Designing a minibinder against an Algoriphagus DUF1801 protein

The target is a DUF1801 domain-containing protein from Algoriphagus, possibly a single domain of it: MQFNSDVTDFLDSLNHPMREEIDYLRNLFLQSGLGLSENIKWNGPNFMHEGLDRFTMKIHPSTKIQLILHRGAKVLNHPKNRLVEDPTKLMSWKSNDRAVLTFNNKAEIIAQSPELIRICSDWIKASNEHVSR

The starting minibinder is: SREERLIREAIRAVERLGDKAGPKDVIRIIMSVAERYNVDEDLLDKIFDAVMDRFPEKFAYLEFEIWNRLYIRFARYIREAAEEEEEESQ

Predicted complex (target, then binder):
């Protein structure tokens, strides 16, 4: 998958001090084989699977990058359990279908990349399955 | 600490509005704190997170929209303050 020029132009306009980290994550997701596409949403890089919002980067404040795993803005049936397992405790859970990973530098992203991709793959599968109730 | 005091002030202001508090109220309250106390971006984020964590059921699916609108207003406020300082120094 190739970078979306609209996202690149947005990031170019920001002069973000963690631009290398942001681009590393963009490339990781777009080369993952997970079928992700990117756009800008909520003032940051956003990643969709089959047109559905799944992962959003919160890039302000510019001292860290937070990757937010979610099922979009619309109210959905709340799952009774967390959507994915997190045996390494990388995720800070806001609800059963909303969680945050925080990266302070590129080295953290590189080190956590294999587990991050596993988590995101599981997230897409769980989000696409109907878990009523 | 200053951080704890400002967080408490913001949370109490939202609490005083009760069940009627909405996204616009949160933005107004947090911006008021940020302006009054010359809050920086990192402290703004901490105050926002604390308010969201205090009222998770009320704002759970609105957090993205609220942060985006708050940050745009904050960034504009900081830019305008910097422009005023530059003009005064000329």
């Amino acid at each position: 998958m190739q970078f979306n020029s609209d996202v690149t132009d947005f990031l170019d306009s920001l002069n973000h001090p963690m631009r290398e980290e942001i681009d590393y994550l963009r490339n990781l997701f777009l080369q993952s084989g997970l079928g992700l596409s990117e756009n800008i949403k909520w003032n940051g890089p956003n990643f969709m699977h089959e047109g559905l919002d799944r992962f959003t980067m919160k890039i302000h404040p510019s001292t860290k990058i937070q990757l937010i795993l979610h099922r979009g803005a619309k109210v959905l049936n709340h799952p009774k359990n967390r959507l994915v397992e997190d045996p390494t405790k990388l995720m800070s859970w806001k609800s059963n279908d909303r969680a945050v990973l925080t990266f302070n530098n590129k080295a953290e992203i590189i080190a956590q990349s294999p587990e991050l991709i596993r988590i995101c793959s599981d997230w897409i599968k769980a989000s696409n399955e109907h878990v009523s109730r | 600490s200053r951080e704890e005091r400002l967080i408490r002030e913001a949370i109490r202001a939202v609490e005083r509005l009760g069940d009627k508090a909405g996204p616009k109220d949160v933005i107004r309250i947090i911006m008021s704190v940020a302006e009054r106390y010359n809050v920086d971006e990192d402290l703004l984020d901490k105050i926002f997170d604390a308010v969201m964590d205090r009222f998770p059921e009320k704002f759970a699916y609105l957090e993205f929209e609220i942060w985006n609108r708050l940050y745009i207003r904050f960034a504009r406020y900081i830019r305008e303050a910097a422009e005023e300082e530059e003009e005064e120094s000329q």

All structures and binding outcomes here are computed predictions, not measurements.

Q: The binder's Glu41 rests against target Pro61, and its Tyr71 stacks and hydrogen-bonds with target His60. What does Glu41→Lys/Tyr71→Glu do?

A: It brings a large predicted loss, with no reliable bound structure. Removing the ring beside target His60 may be costly, though the charge reversal could also contribute.

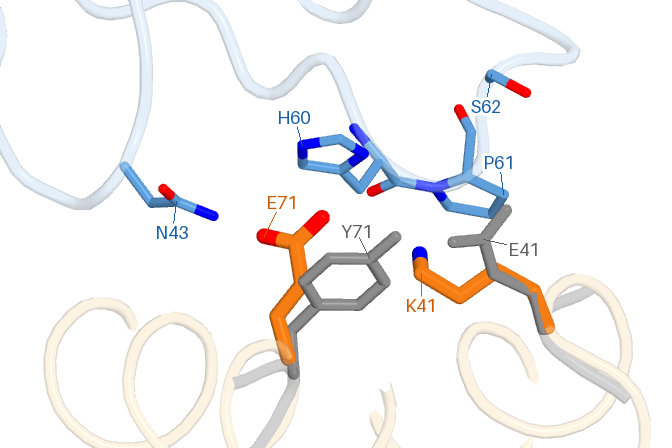
Tyr71→Glu/Glu41→Lys is overlaid on the earlier pose near target Asn43, His60, Pro61 and Ser62, with old side chains gray, new ones orange and target residues blue. Only one of the repeated predictions is pictured each time, with dashes for its possible hydrogen bonds; the text goes by what most predictions agree on, which may be fewer bonds.

Q: Binder Asp45 forms salt bridges with target Lys58 and Lys64 and touches Pro61, while binder Ala60 grazes target Arg98. How does Asp45→Ser/Ala60→Lys fare?

A: This candidate ranks worse and docks differently. Ser45 hydrogen-bonds to target Lys74, and Lys60 brushes target Asn43. Without its acid, the binder may lack an anchor at the lysine pair.

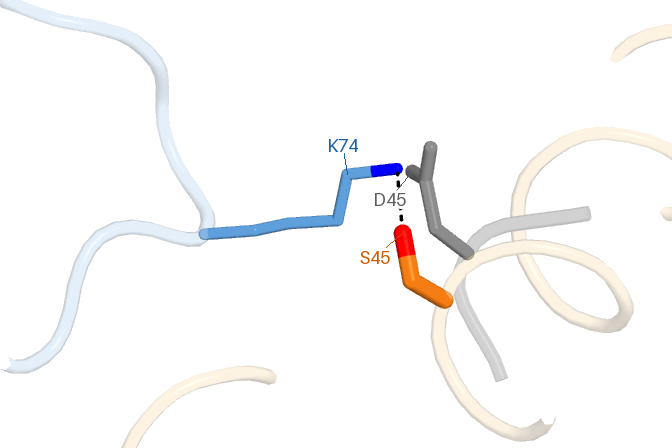
Asp45→Ser is shown beside target Lys74, with the old binder overlaid on the new pose.

Q: Asp45 bridges those two target lysines, and binder Tyr61, in a loop, hydrogen-bonds to target His78 and Asp97. What about Asp45→Glu/Tyr61→Arg?

A: Computed binding goes down. Glu45 keeps both salt bridges, and Arg61 bonds to target His78 and Asp97, but it also approaches target Arg71. That repulsion may contribute, as may the loss of hydrogen bonds to target Thr63 and the His60 side chain.

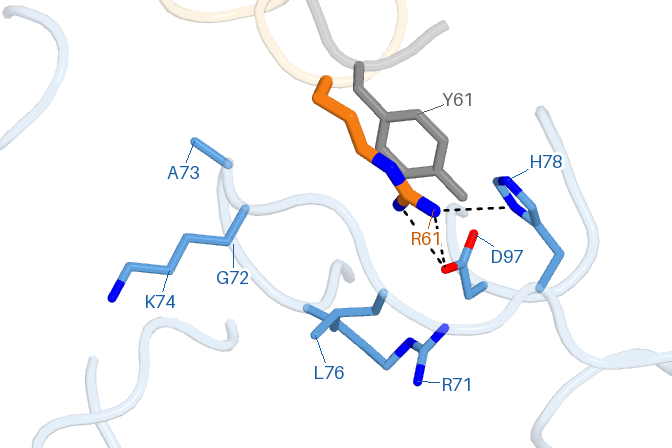
Tyr61→Arg is shown with target Arg71, His78 and Asp97.

Q: Binder Glu41 touches target Pro61, and binder Phe64 nestles among target Trp42, Ile68, His70 and Arg98. What follows from Glu41→Val/Phe64→Ala?

A: The result is a poorer predicted binder. Val41 still meets the proline, but Ala64 only skims target Trp42, probably leaving a largely hydrophobic patch unfilled. Binder Tyr61 also loses target His78.

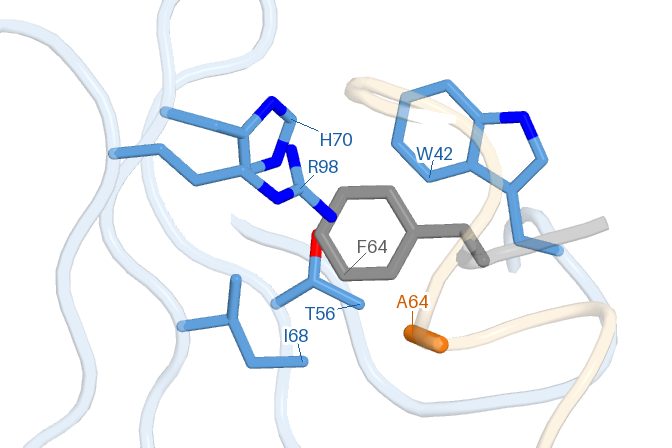
Phe64→Ala is shown among target Trp42, Thr56, Ile68, His70 and Arg98.

Q: On the binder's fourth helix, Phe64 covers that patch, Asn68 contacts target Trp42 and the Asn43 backbone, and Tyr71 holds target His60. How does Phe64→Tyr/Asn68→Gln/Tyr71→Asp compare?

A: It ranks far worse, and no dependable pose emerges. An acid again replaces the ring at 71, although larger side chains at 64 and 68 might also crowd the interface.

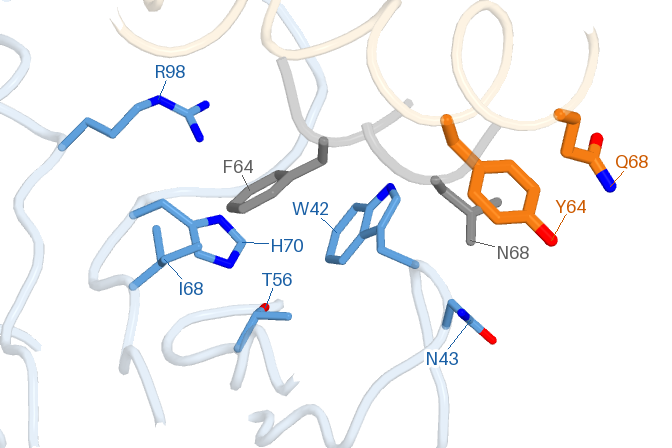
Phe64→Tyr/Asn68→Gln is overlaid on the earlier pose near target Trp42, Asn43, Ile68 and His70.

Q: Binder Glu41 and Asp45 both touch target Pro61, Asp45 pairs with the target lysines, and Asn68 lies against target Trp42. What is the effect of Glu41→Val/Asp45→Gln/Asn68→Val?

A: Computed binding drops sharply, leaving the pose uncertain. Glutamine cannot form the salt bridges, and valine at 68 may fit poorly, but neither explanation is tested alone.

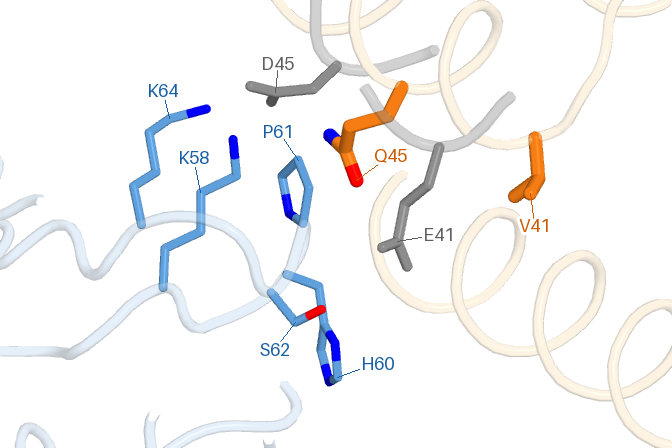
Asp45→Gln/Glu41→Val is overlaid on the earlier pose near target Lys58, Pro61 and Lys64.

Q: Binder Glu41 meets target Pro61, Tyr61 bonds to target His78 and Asp97, and Glu65 lightly touches target Trp42. Where does Glu41→Lys/Tyr61→Met/Glu65→Lys land?

A: It is predicted to be strongly deleterious, with no trustworthy complex. Turning two acids into lysines plausibly suits this basic target surface badly, and methionine lacks the tyrosine's hydroxyl.

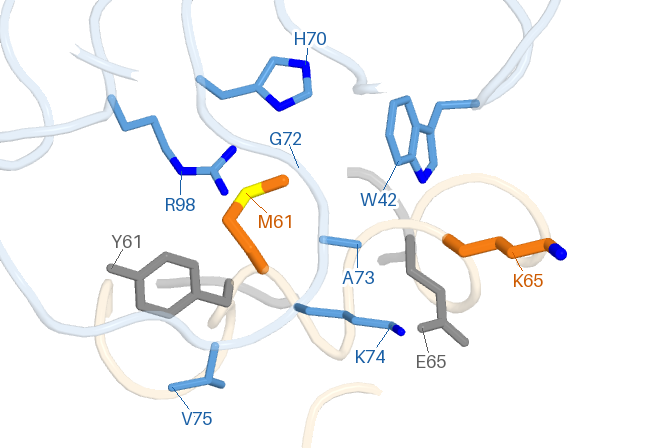
Tyr61→Met/Glu65→Lys is overlaid on the earlier pose near target Trp42, His70, Ala73 and Val75.

Q: Neither Met52 nor Glu63 of the binder makes lasting contact with the target. What happens with Met52→Glu/Glu63→Tyr?

A: The pair gives a predicted gain and becomes the incumbent. Glu52 forms salt bridges with target Lys94 and Arg98, while Tyr63 lies against target Arg98 and Val100. Putting two idle positions to work apparently outweighs the contacts lost from binder Tyr61 to target His78 and from binder Phe64 to target Arg98.

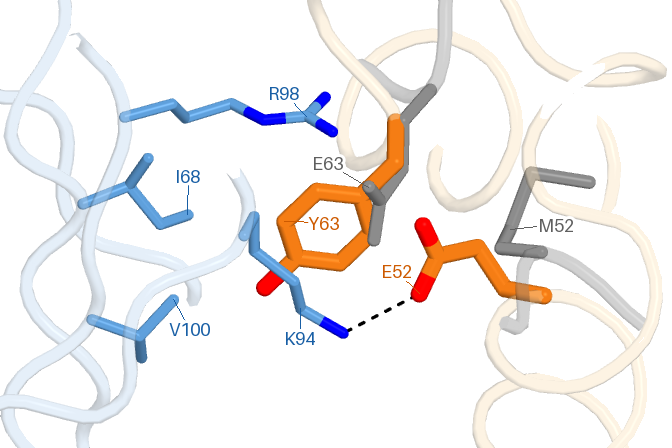
Glu63→Tyr/Met52→Glu is shown with target Ile68, Lys94, Arg98 and Val100.

Q: In the incumbent, Ala60 grazes target Arg98 and Glu65 rests on target Trp42. How does Ala60→Leu/Glu65→Leu do?

A: The predicted loss is large, and the binder has no reliable placement. Perhaps the edge of target Trp42 prefers a polar neighbor, but the old contacts explain little.

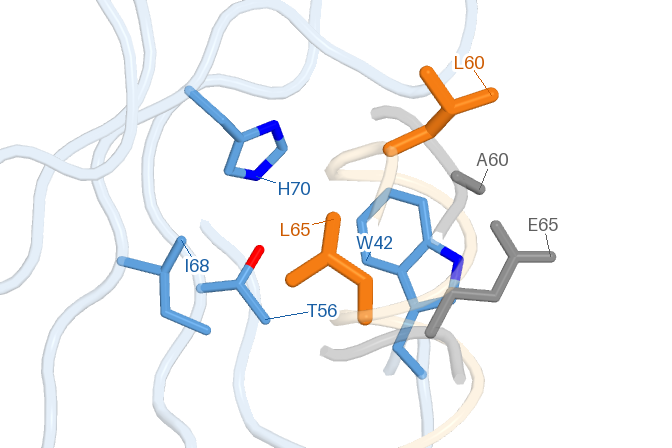
Glu65→Leu/Ala60→Leu is shown with target Trp42, Thr56, Ile68 and His70.

Q: In the binder's loop, Ala60 skims target Arg98 and Leu62 touches target Ala73. What comes of Ala60→Met/Leu62→Glu?

A: This is a poorer predicted binder than the incumbent. Neither new residue holds a steady target contact. Binder Glu52 loses its bridge to target Lys94, and Tyr63 leaves target Arg98, which added contacts around target Pro61 and Lys64 seemingly cannot offset.

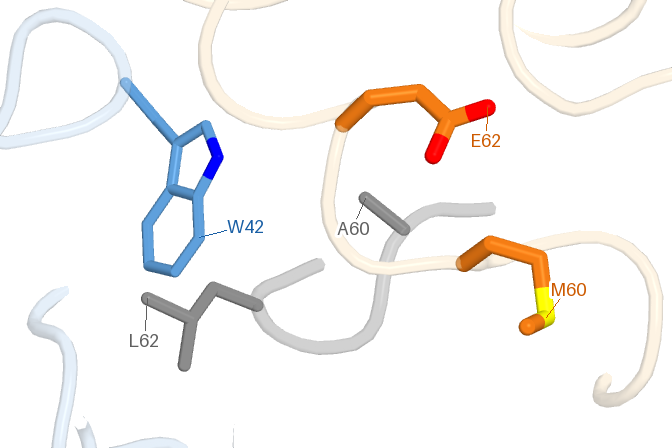
Leu62→Glu/Ala60→Met is shown near target Trp42, with the old binder overlaid on the new pose.

Q: Binder Tyr61 now bonds to target Asp97 and leans on Arg98, and binder Tyr63 covers target Arg98 and Val100. What does Tyr61→Lys/Tyr63→Glu do?

A: It ranks far worse, without a credible pose. Both rings beside target Arg98 are gone. Since the starting design docked with Glu63, suspicion falls on Lys61 or on the combination.

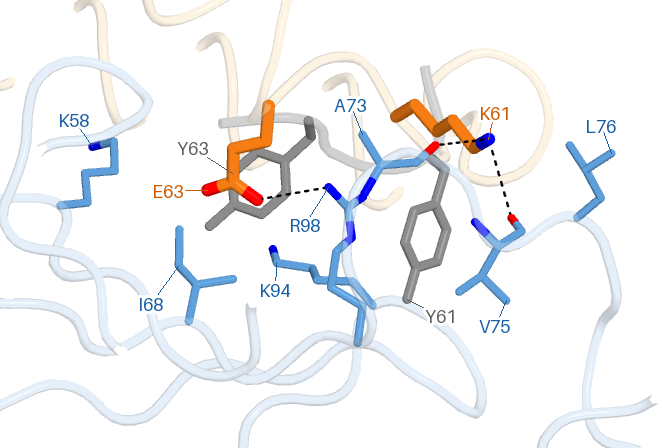
Tyr61→Lys/Tyr63→Glu is shown with target Ala73, Val75, Lys94 and Arg98.

Q: Binder Ala60 just reaches target Arg98, and Phe64 sits among target Trp42, Thr56, Ile68 and His70. How does Ala60→Arg/Phe64→Leu fare?

A: Computed binding goes up, and this candidate takes over as the incumbent. Leu64 keeps all of those neighbors, while Arg60 only brushes target Arg98. The patch seems to need hydrophobic bulk rather than a ring, though the contacts do not explain the gain.

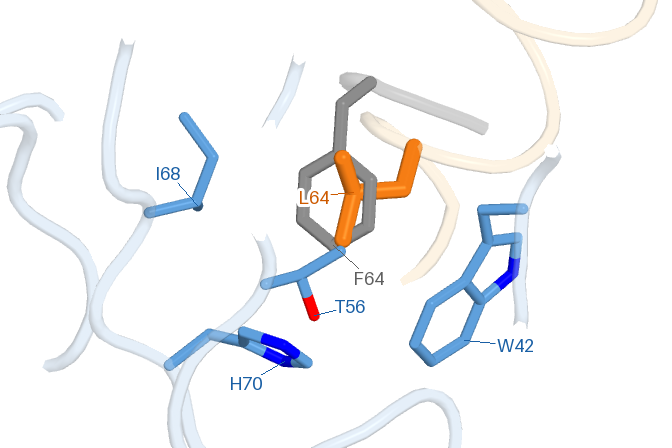
Phe64→Leu is shown among target Trp42, Thr56, Ile68 and His70.

Q: Binder Asp42 hydrogen-bonds to target Thr63, Glu65 grazes target Trp42, and Tyr71 holds target His60. What about Asp42→Val/Glu65→Pro/Tyr71→Trp?

A: The combination is predicted to be strongly deleterious, and the pose shifts. Trp71 keeps its hold on the histidine and Pro65 meets target Trp42, but Val42 hardly reaches target Thr63, and binder Leu64 and Asn68 each lose a contact. Proline probably distorts the fourth helix, since it lacks the backbone NH that helices use.

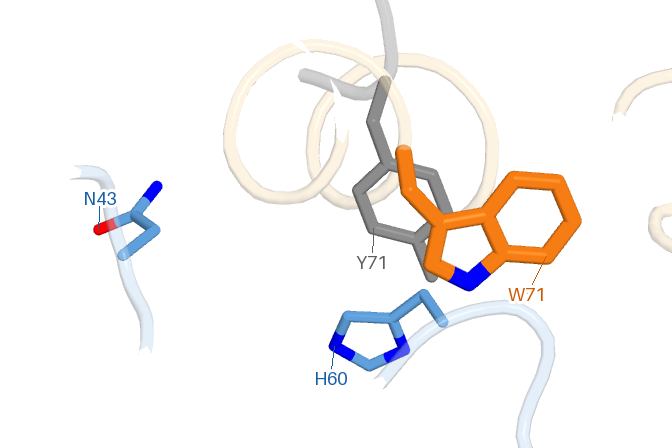
Tyr71→Trp is shown with target Asn43 and His60.

Q: Binder Tyr61 lies along target Ala73 to Val75 and bonds to the Leu76 backbone, Asn68 touches target Trp42, and Tyr71 holds target His60. How does Tyr61→Asp/Asn68→Gly/Tyr71→Trp compare?

A: It is predicted to be neutral, so the incumbent stays. Asp61 follows the same target loop without the backbone bond, Gly68 lightly touches target Trp42 and Asn43, and Trp71 preserves the histidine contacts. All three appear tolerable, though their effects could cancel.

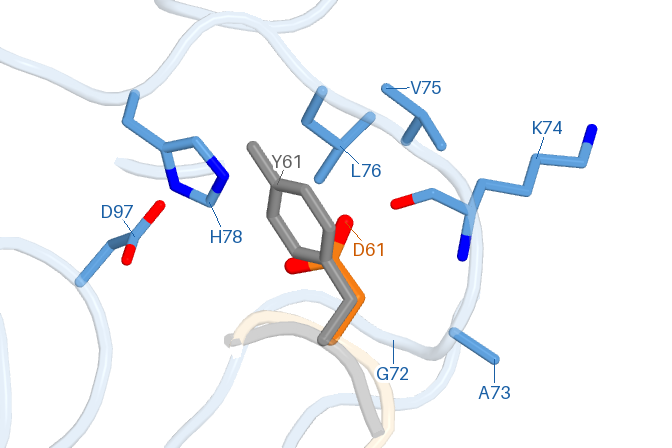
Tyr61→Asp is shown beside target Ala73, Lys74, Val75 and Leu76.

Q: Binder Asp42 bonds to target Thr63, Asn68 rests on target Trp42, and Ile72 has no stable partner. What is the effect of Asp42→Val/Asn68→Gly/Ile72→Thr?

A: A better predicted binder results and becomes the incumbent. Val42 settles against target Pro61. The Gly68 backbone and Thr72 both hydrogen-bond to target Asn43, which binder Tyr71 now touches too. Removing a side chain may let that asparagine approach the helix, though the three mutations share the credit. Val42 appearing here also strengthens the case against the earlier Pro65.

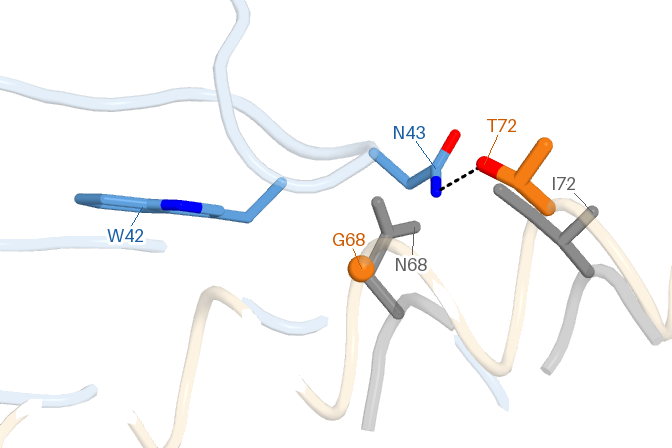
Asn68→Gly/Ile72→Thr is shown with target Trp42 and Asn43.

Q: Binder Glu41 touches target Pro61 and bonds to the Ser62 backbone, while binder Tyr63 lies on target Arg98. What follows from Glu41→Ser/Tyr63→Trp?

A: This candidate ranks worse. Ser41 still meets the proline and Trp63 the arginine, but the backbone bond disappears, and binder Tyr71 loses target Asn43. Serine may be too short, and the larger ring adds no new partner.

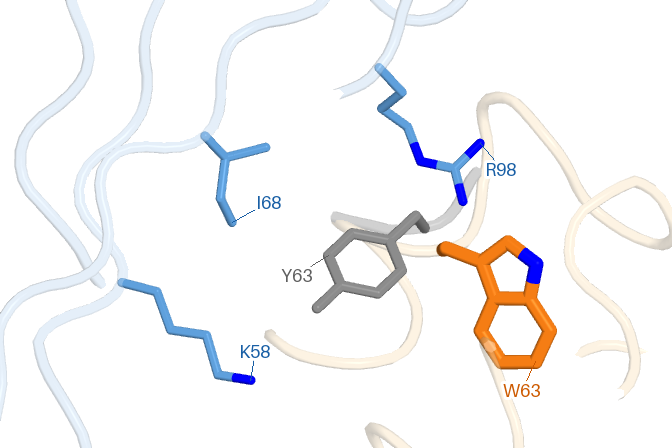
Tyr63→Trp is shown with target Lys58, Ile68 and Arg98.

The best design carries Asp42→Val/Met52→Glu/Ala60→Arg/Glu63→Tyr/Phe64→Leu/Asn68→Gly/Ile72→Thr. It is a far better predicted binder than the start, with a confidently modelled interface: SREERLIREAIRAVERLGDKAGPKDVIRIIMSVAERYNVDEVLLDKIFDAVEDRFPEKFRYLYLEIWGRLYTRFARYIREAAEEEEEESQ

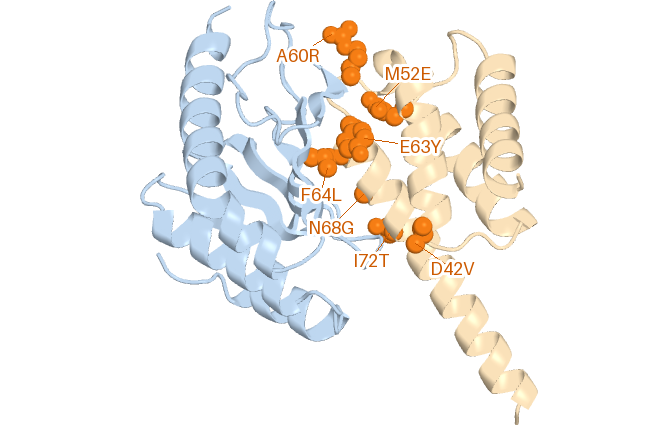
The final complex shows the target in pale blue and the binder in pale orange, with side chains that differ from the start as orange spheres.

What does this target want? Mutations always came in groups, so each preference is an inference. On the binder's third helix, the predictions favor acids facing basic residues: Asp45 for target Lys58 and Lys64, Glu52 for target Arg98, and the never-varied Asp53 for target Lys94. Binder Glu41 and Val42 cover target Pro61, with Glu41 also bonding to the Ser62 backbone.

On the fourth helix, they favor Tyr63 against target Arg98, leucine at 64 in the Trp42 and Ile68 patch of the target, and Glu65 bonding to that tryptophan. The unvaried Trp67 lies on target Lys58 and His60, and position 71 suits an aromatic that can hydrogen-bond to the histidine. Tiny Gly68 and polar Thr72 engage target Asn43. In the binder's loop, Arg60 and Tyr61 reach target His78, with Tyr61 also bonding to target Asp97, although aspartate seems tolerable at 61.

The predictions argue against acids at binder position 71, positive charge at 41 or 61, alanine at 64, and replacing Asp45 or Glu65, especially with a proline in the helix.